# Side-chain substitutions in a nanobody against phosphomevalonate kinase

The target was phosphomevalonate kinase from a Bacillota bacterium.

Target sequence: MKIFLISGKAGSGKNEVASIIKEQLGNTVITAFSKYIKLYALEFTDWDGRDITKPRTFLQGMGDKLRSIDENFLTDRLIQDFEVYKNNFENVIISDVRLPHEIEYIKEKCSEKVYSIRVNSTKNKRNLMESEKEHHTELDLDNYDKFDFIIENNFDENLKENIKKVLEEIK

Starting nanobody, numbered sequentially along the chain: EVQLVESGGGLVQAGGSLRLFCAASGFNLGNYLMAWLRQAPGKRREWVALISKEGKTSYADSVKDRFTISRDNAKNTVSLQMNSLKPEDTAIYFCARFGTRRGLLWGQGTQVTVSS

Predicted structure:
Amino acid sequence: MKIFLISGKAGSGKNEVASIIKEQLGNTVITAFSKYIKLYALEFTDWDGRDITKPRTFLQGMGDKLRSIDENFLTDRLIQDFEVYKNNFENVIISDVRLPHEIEYIKEKCSEKVYSIRVNSTKNKRNLMESEKEHHTELDLDNYDKFDFIIENNFDENLKENIKKVLEEIK
Amino acid sequence: EVQLVESGGGLVQAGGSLRLFCAASGFNLGNYLMAWLRQAPGKRREWVALISKEGKTSYADSVKDRFTISRDNAKNTVSLQMNSLKPEDTAIYFCARFGTRRGLLWGQGTQVTVSS
């Protein structure tokens, strides 16, 4: 089984990239860290599981609290499911990787081939506020330089071909 | 059988103290992240305190500096020391275990009532 770790800023199109990878590879499951936080919300609250009724305060707070007291807790929970996925799928995609240590920990703990992919969006370059924000060089994944691949998403027809070229290098 | 049993609840005057206990059976508590939650009548269940396998703790703002979560792995227990109790602390208190494929494990709860 191959493991694909997708990261990117909000609005970068990382979910779209994940869907295209699944489409081109076949036999692939897409999952996320947020899935497990939602499962806990179903257990601990009266939430009925619908997005319109989701307990936003619980979801936001629980994820942050869990990461703060045990940085590997959510990642370990995710890795436990890989034993199930490898029986049914050739590939797994994690669509919402947020932190450098999540990437490094998965690479350390898993014997499977792990590929980290950063999705960048060039359409954000036209926002002049970005030049002021990019003086902050201490952003977690923005300064991470060990991604296996970088995909530029211009929200055009080239995206599928760019992804295809990346996947041809993975063998 | 795998279970959690809470105890130590009761009636206490405002400003008083209680210590809650959570006894685990059928598994090693030391291998898990543990929590205390509470539910007041007519309210949603809320987080009170978390403790990692290594003993690192986190608290809800409403109980910070008044409540202390601790674990005793030799006795297979988690406890919650509650000081400076207020009427708004009145609730059923639950102990919970995280991080298993069988979902979350929690007990029946223990009632805490704080009178003015």

All structures and binding effects described here were predicted by computation, and none was measured in an experiment.

1. The T57K mutant ranked about the same as the starting design, which remained the reference. Thr57, in the binder's CDR2, only grazed target Ile69, and the longer, positively charged lysine did no more. Elsewhere, the salt bridge from binder Arg101 to target Asp81 was lost at no evident cost.

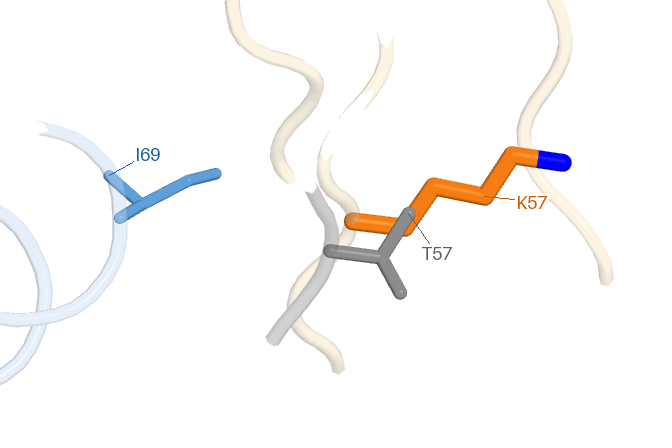
T57K beside target Ile69, with the old side chain in gray, the new one in orange and the target residue in blue. These views use one predicted model apiece and draw its polar contacts as dashes; a bond that most other predictions lack is treated as absent in the text.

2. I51E, also in CDR2, left predicted binding essentially unchanged and was not kept. Isoleucine and glutamate each made only marginal contact with target Ile69. Exchanging a hydrocarbon for a carboxylate is chemically drastic, but this position apparently took too little part in the interface for that to matter.

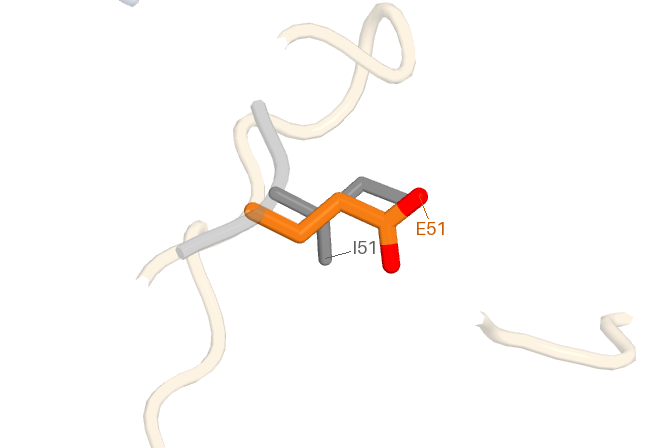
I51E, with no target residue close enough to be drawn.

3. With L33I in CDR1, the modelled interaction was about as strong as before, and the reference stood. Leucine packed against target Ile69 and Phe73, and isoleucine kept both partners. This hydrophobic patch seemed indifferent to where the aliphatic side chain branched.

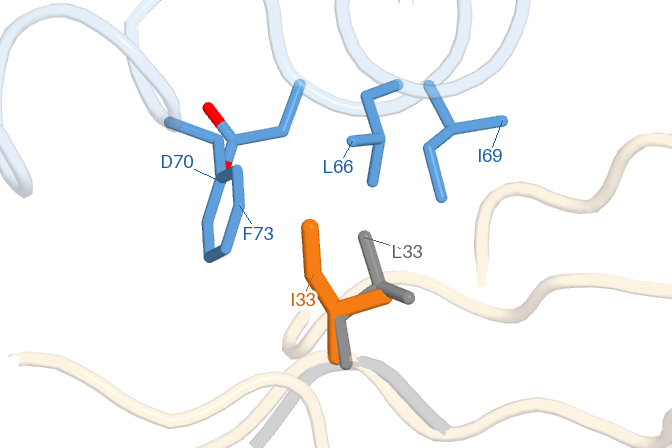
L33I with target Leu66, Ile69, Asp70 and Phe73.

4. The CDR3 substitution L104V gave a better predicted binder and became the reference. Leu104 had rested against target Tyr40, Glu43 and Phe44, whereas the shorter valine kept only Glu43 and Phe44. Binder Gly99 and Arg101 gained backbone hydrogen bonds to target Gln80, while Arg101 gave up its salt bridge with target Asp81. In the framework, binder Arg44 came to pack against target Asp46. The smaller side chain may have let CDR3 settle differently on the target, so that a contact given up locally was repaid further along the loop.

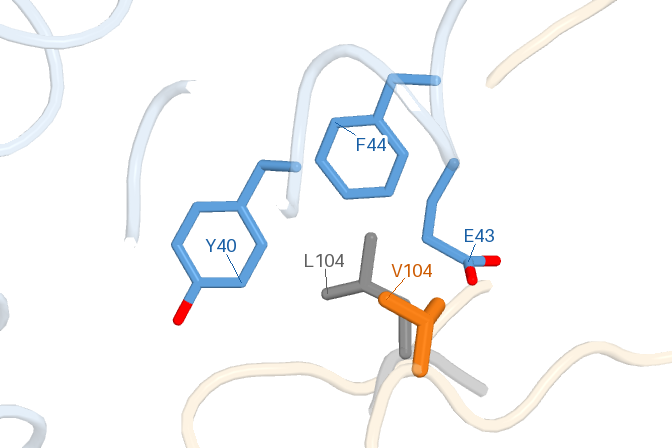
L104V with target Tyr40, Glu43 and Phe44.

5. Adding T57V produced a mutant that ranked worse than the L104V reference, and it was dropped. Valine has nearly the shape of threonine, with a methyl in place of the hydroxyl, and it likewise only brushed target Ile69. The losses lay elsewhere: binder Leu33 and Phe98 left target Leu66, and binder Val104 left target Glu43. The contacts at position 57 did not explain these shifts.

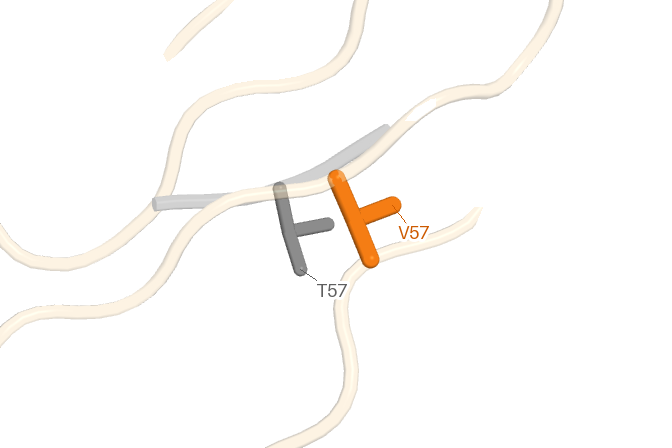
T57V, with no target residue within drawing range.

6. The T100N mutant was predicted to bind more weakly and was set aside. In CDR3, Asn100 preserved the backbone hydrogen bond that threonine had made to target Arg77 and added packing against target Gln80. However, binder Gly99 and Arg101 lost their backbone hydrogen bonds to Gln80, and Arg101 no longer packed against it. The new side chain appeared to engage the glutamine at its neighbours' expense.

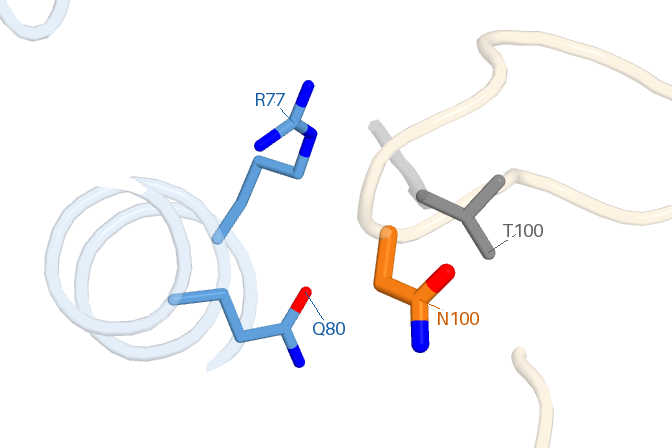
T100N with target Arg77 and Gln80.

7. T100D made no appreciable difference to the ranking, so Thr100 stayed. Aspartate lost the backbone hydrogen bond to target Arg77 and merely skimmed that residue and Gln80, forming no salt bridge despite its charge. Binder Lys56 gained a hydrogen bond to the backbone of target Ser68, while binder Ser52 lost its bond to the backbone of target Ile69 and binder Phe98 left target Leu66. These changes may have roughly cancelled.

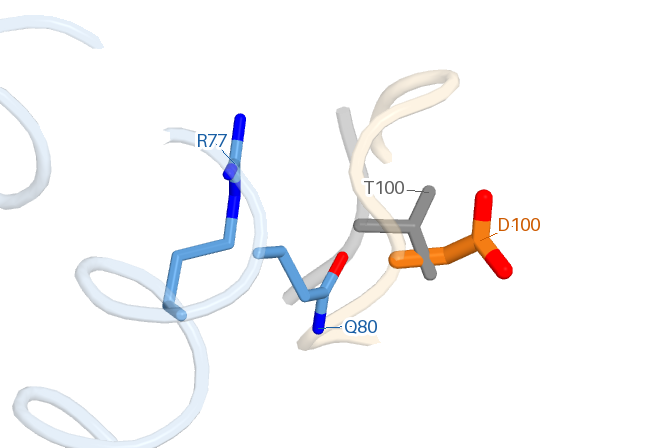
T100D with target Arg77 and Gln80.

8. S52R gave a far poorer predicted binder and was discarded. In the reference, Ser52 of CDR2 lay against target Ile69 and hydrogen-bonded to its backbone. The arginine mutant could not be placed reliably on the target, so its contacts were unknown. A plausible reading is that a site suited to a short hydroxyl, close to the target's main chain, could not accommodate a long, charged side chain.

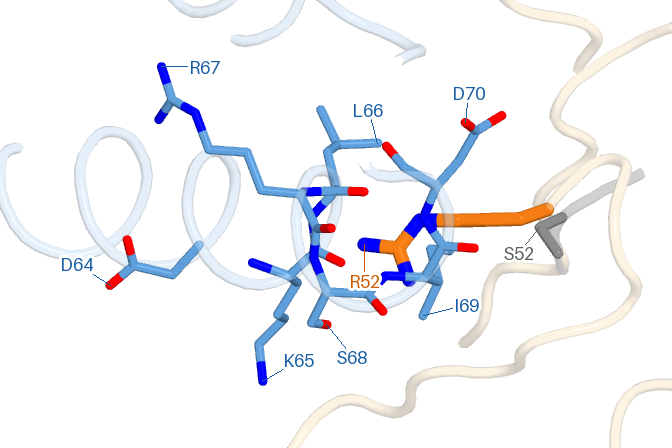
S52R laid onto the earlier design's pose, with target residues Asp64 through Asp70.

9. With S58A, the modelled interaction became much stronger, and S58A/L104V took over as the reference. Little changed at this CDR2 position: serine had lightly touched target Lys65 and Ile69, and alanine only grazed Ile69. The gains came in the binder's framework, where Gln39 formed a hydrogen bond and Arg45 a salt bridge with target Asp46. Binder Arg44 traded its packing against Asp46 for a hydrogen bond to the backbone of target Thr53. Removing the hydroxyl may have allowed the whole nanobody to seat differently, although the local contacts did not show how.

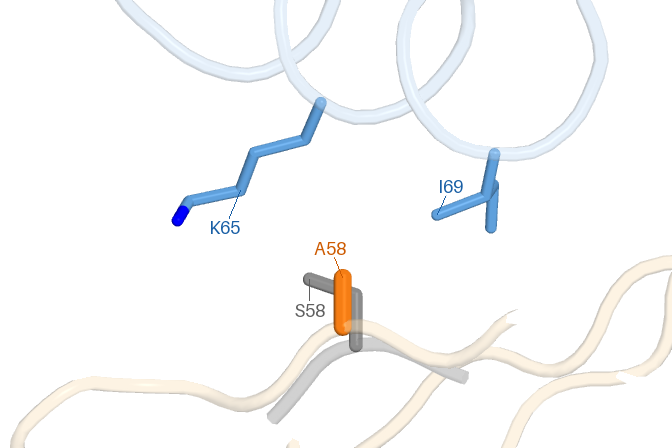
S58A with target Lys65 and Ile69.

10. The S52D mutant ranked far worse than the new reference, and serine was retained. As with arginine, no dependable binding arrangement emerged, so nothing could be seen to replace the serine's packing and hydrogen bond at target Ile69. Aspartate is fairly short, making length alone an unlikely explanation. With both charges disfavored, the site probably called for a small, neutral group able to bond to the target's backbone.

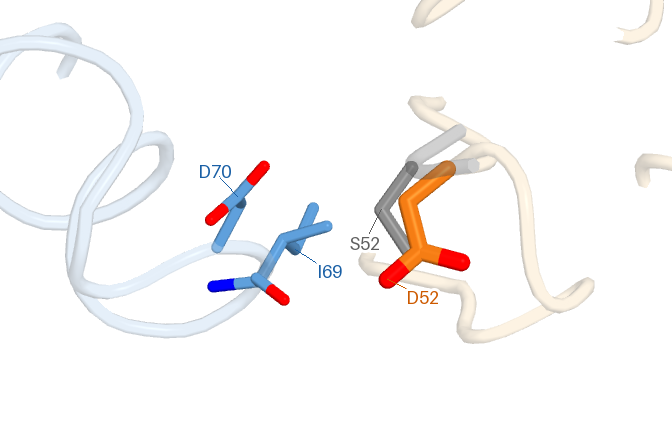
S52D with target Ile69 and Asp70.

11. T57S was predicted neither to stabilize nor to destabilize the complex and was not adopted. Serine, like threonine, sat at the very edge of contact with target Ile69. Since lysine and serine were tolerated here and valine was not, polarity may have mattered more than size at this peripheral position.

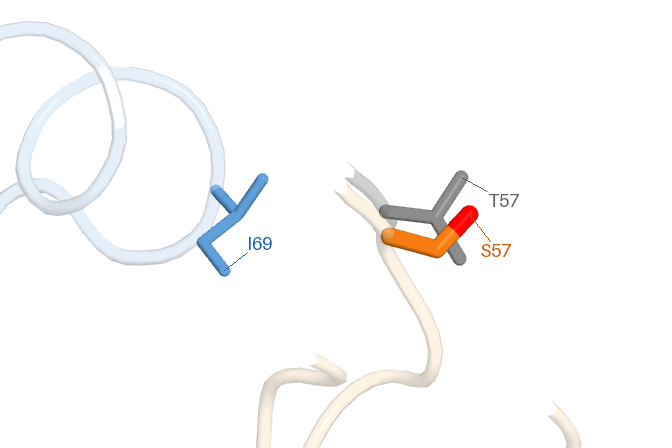
T57S with target Ile69.

12. The modelled interaction weakened with V104F, and valine stayed. The aromatic ring reached target Tyr40 as well as Glu43 and Phe44, much as the original leucine had. Meanwhile, the backbone hydrogen bonds from binder Gly99 to target Gln80 and from binder Thr100 to target Arg77 disappeared. Both larger residues had thus ranked below valine, suggesting that bulk at position 104 kept CDR3 from its preferred fit.

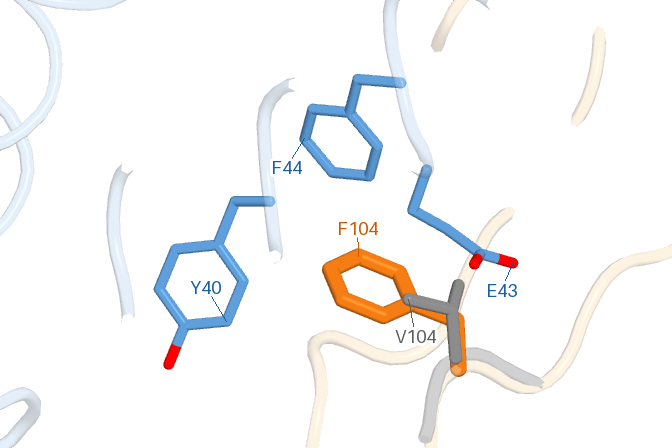
V104F with target Tyr40, Glu43 and Phe44.

13. T100V was predicted to destabilize the complex greatly and was not carried forward. Like asparagine, valine kept the backbone hydrogen bond to target Arg77 and added packing against target Gln80. Binder Gln39 and Arg45 lost their polar links to target Asp46, and Arg45 also lost its hydrogen bond to the backbone of target Glu43. Binder Arg44 instead formed a salt bridge with Asp46 and met target Pro55, and binder Leu50 reached target Lys65, evidently without making up the deficit. Both replacements that pressed against Gln80 had ranked worse, while the aspartate that only skimmed it had not, hinting that packing there disturbed the wider fit.

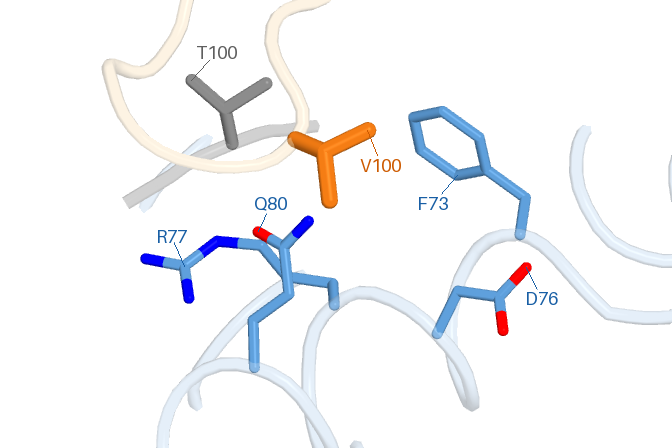
T100V with target Phe73, Asp76, Arg77 and Gln80.

14. The L33Q mutant was predicted to bind far more weakly, leaving the reference unchanged. Leu33 had covered target Leu66, Ile69 and Phe73. Glutamine kept only Phe73 and made a hydrogen bond to target Asp70. Binder Leu50 and Ala58 gained packing against target Lys65, but hydrogen bonds were lost from the backbone of binder Gly99 and Arg101 to target Gln80 and from binder Trp106 to target Glu43. Given the earlier tolerance of isoleucine, the patch appeared to need nonpolar cover that an amide could not supply.

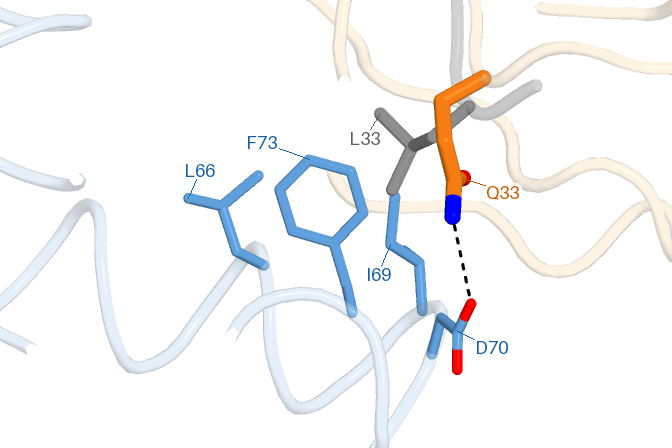
L33Q with target Leu66, Ile69, Asp70 and Phe73.

15. K56L, in CDR2, yielded a much poorer predicted binder and was dropped. Lysine and leucine both packed against target Ile69, so the local contacts did not account for the difference. In the framework, binder Gln39 and Arg45 lost their hydrogen bond and salt bridge with target Asp46, and binder Arg44 lost its bond to the backbone of target Thr53. The polar contacts that had arrived with S58A were thereby undone, perhaps through a shift of the whole binder.

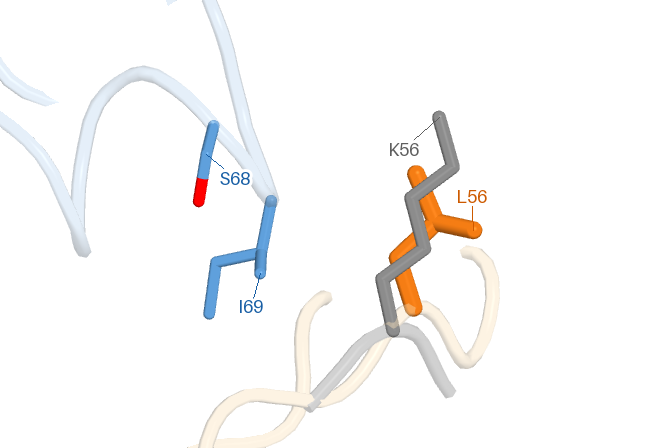
K56L with target Ser68 and Ile69.

16. The CDR3 mutant G99S ranked far worse, and glycine was kept. Gly99 had made a backbone hydrogen bond to target Gln80, whereas serine made one to target Tyr40. Binder Phe98, Thr100 and Val104 gained packing against target Met62, Phe73 and Tyr40, respectively. However, binder Gln39 lost its bond to target Asp46, and binder Arg45 lost its hold on target Phe44 and the Glu43 backbone. Glycine permits backbone angles and close approaches that are difficult for other residues, so even a small side chain may have reshaped the loop and displaced the framework.

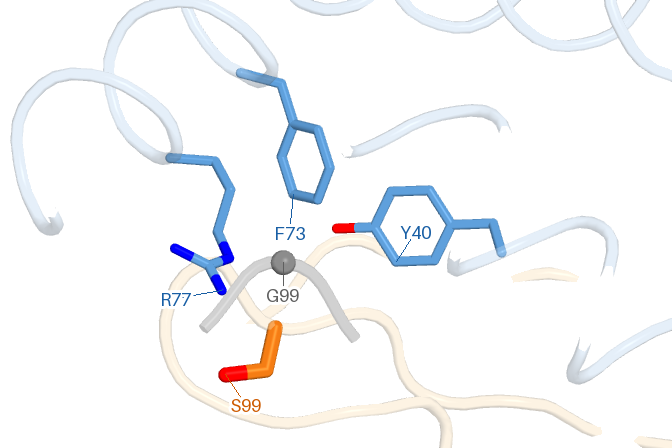
G99S with target Tyr40, Phe73 and Arg77.

17. A58L made the modelled interaction much weaker and was not retained. Where alanine had only grazed target Ile69, leucine packed against target Lys65, and binder Lys56 gained a hydrogen bond to the backbone of target Ser68. In exchange, binder Leu33 came away from target Leu66 and Ile69, and binder Gln39 lost its bond to target Asp46. Alanine had outranked both polar serine and bulky leucine, consistent with a site best filled by a small, nonpolar residue.

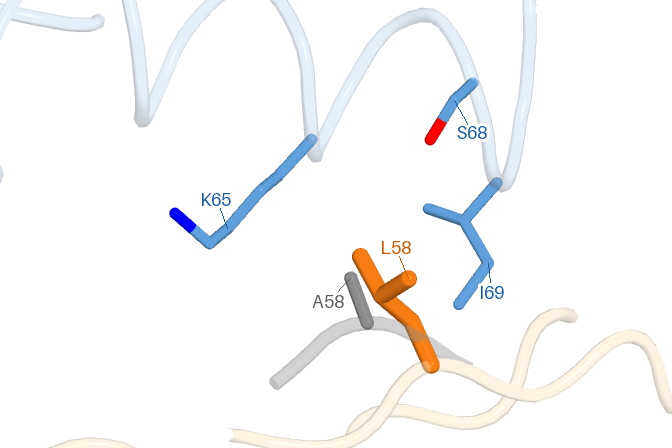
A58L with target Lys65, Ser68 and Ile69.

The best design overall was S58A/L104V. It ranked far better than the starting nanobody, and its interface was predicted with confidence.

Final sequence: EVQLVESGGGLVQAGGSLRLFCAASGFNLGNYLMAWLRQAPGKRREWVALISKEGKTAYADSVKDRFTISRDNAKNTVSLQMNSLKPEDTAIYFCARFGTRRGVLWGQGTQVTVSS

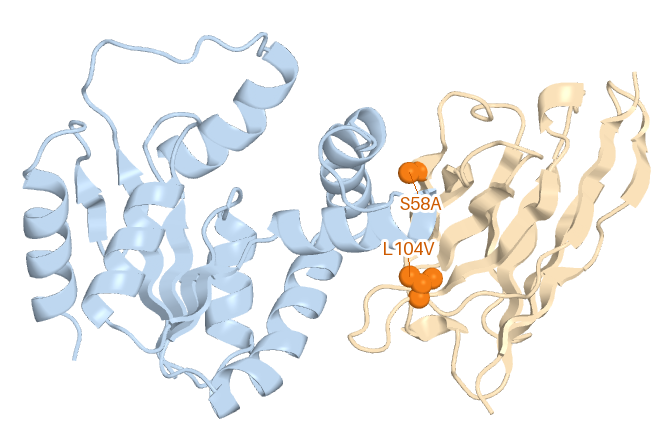
The whole final complex, with the target in pale blue, the binder in pale orange and the side chains introduced by S58A/L104V as orange spheres.

The predictions favored a binder that covered the target's hydrophobic helical surface with aliphatic and aromatic side chains. Binder Leu33 lay against target Leu66, Ile69 and Phe73, where isoleucine was tolerated and glutamine was not. Binder Phe98 spanned target Tyr40, Phe44, Leu66 and Phe73, while binder Leu37, Trp47, Leu50 and Trp106 extended the cover over target Phe44, Phe58, Met62 and Ile69. None of these last positions, Phe98 included, was varied, so their importance was inferred from contacts alone.

Around this core, the favored arrangement joined binder Gln39 and Arg45 to target Asp46, binder Ser52 to the backbone of target Ile69, and the CDR3 backbone to target Arg77 and Gln80. The binder ranked best with compact residues at the sensitive sites: serine at 52, alanine at 58, glycine at 99 and valine at 104. Lysine was preferred to leucine at 56, polar residues suited 57, and threonine or aspartate served at 100.

The predictions argued against charge at binder position 52, bulk at 58 or 104, even a small side chain at 99, and side chains at 100 that pressed on target Gln80. Added local packing repeatedly came with the loss of hydrogen bonds elsewhere, and the favored side chains were those that left the hydrophobic core and its polar rim in place together.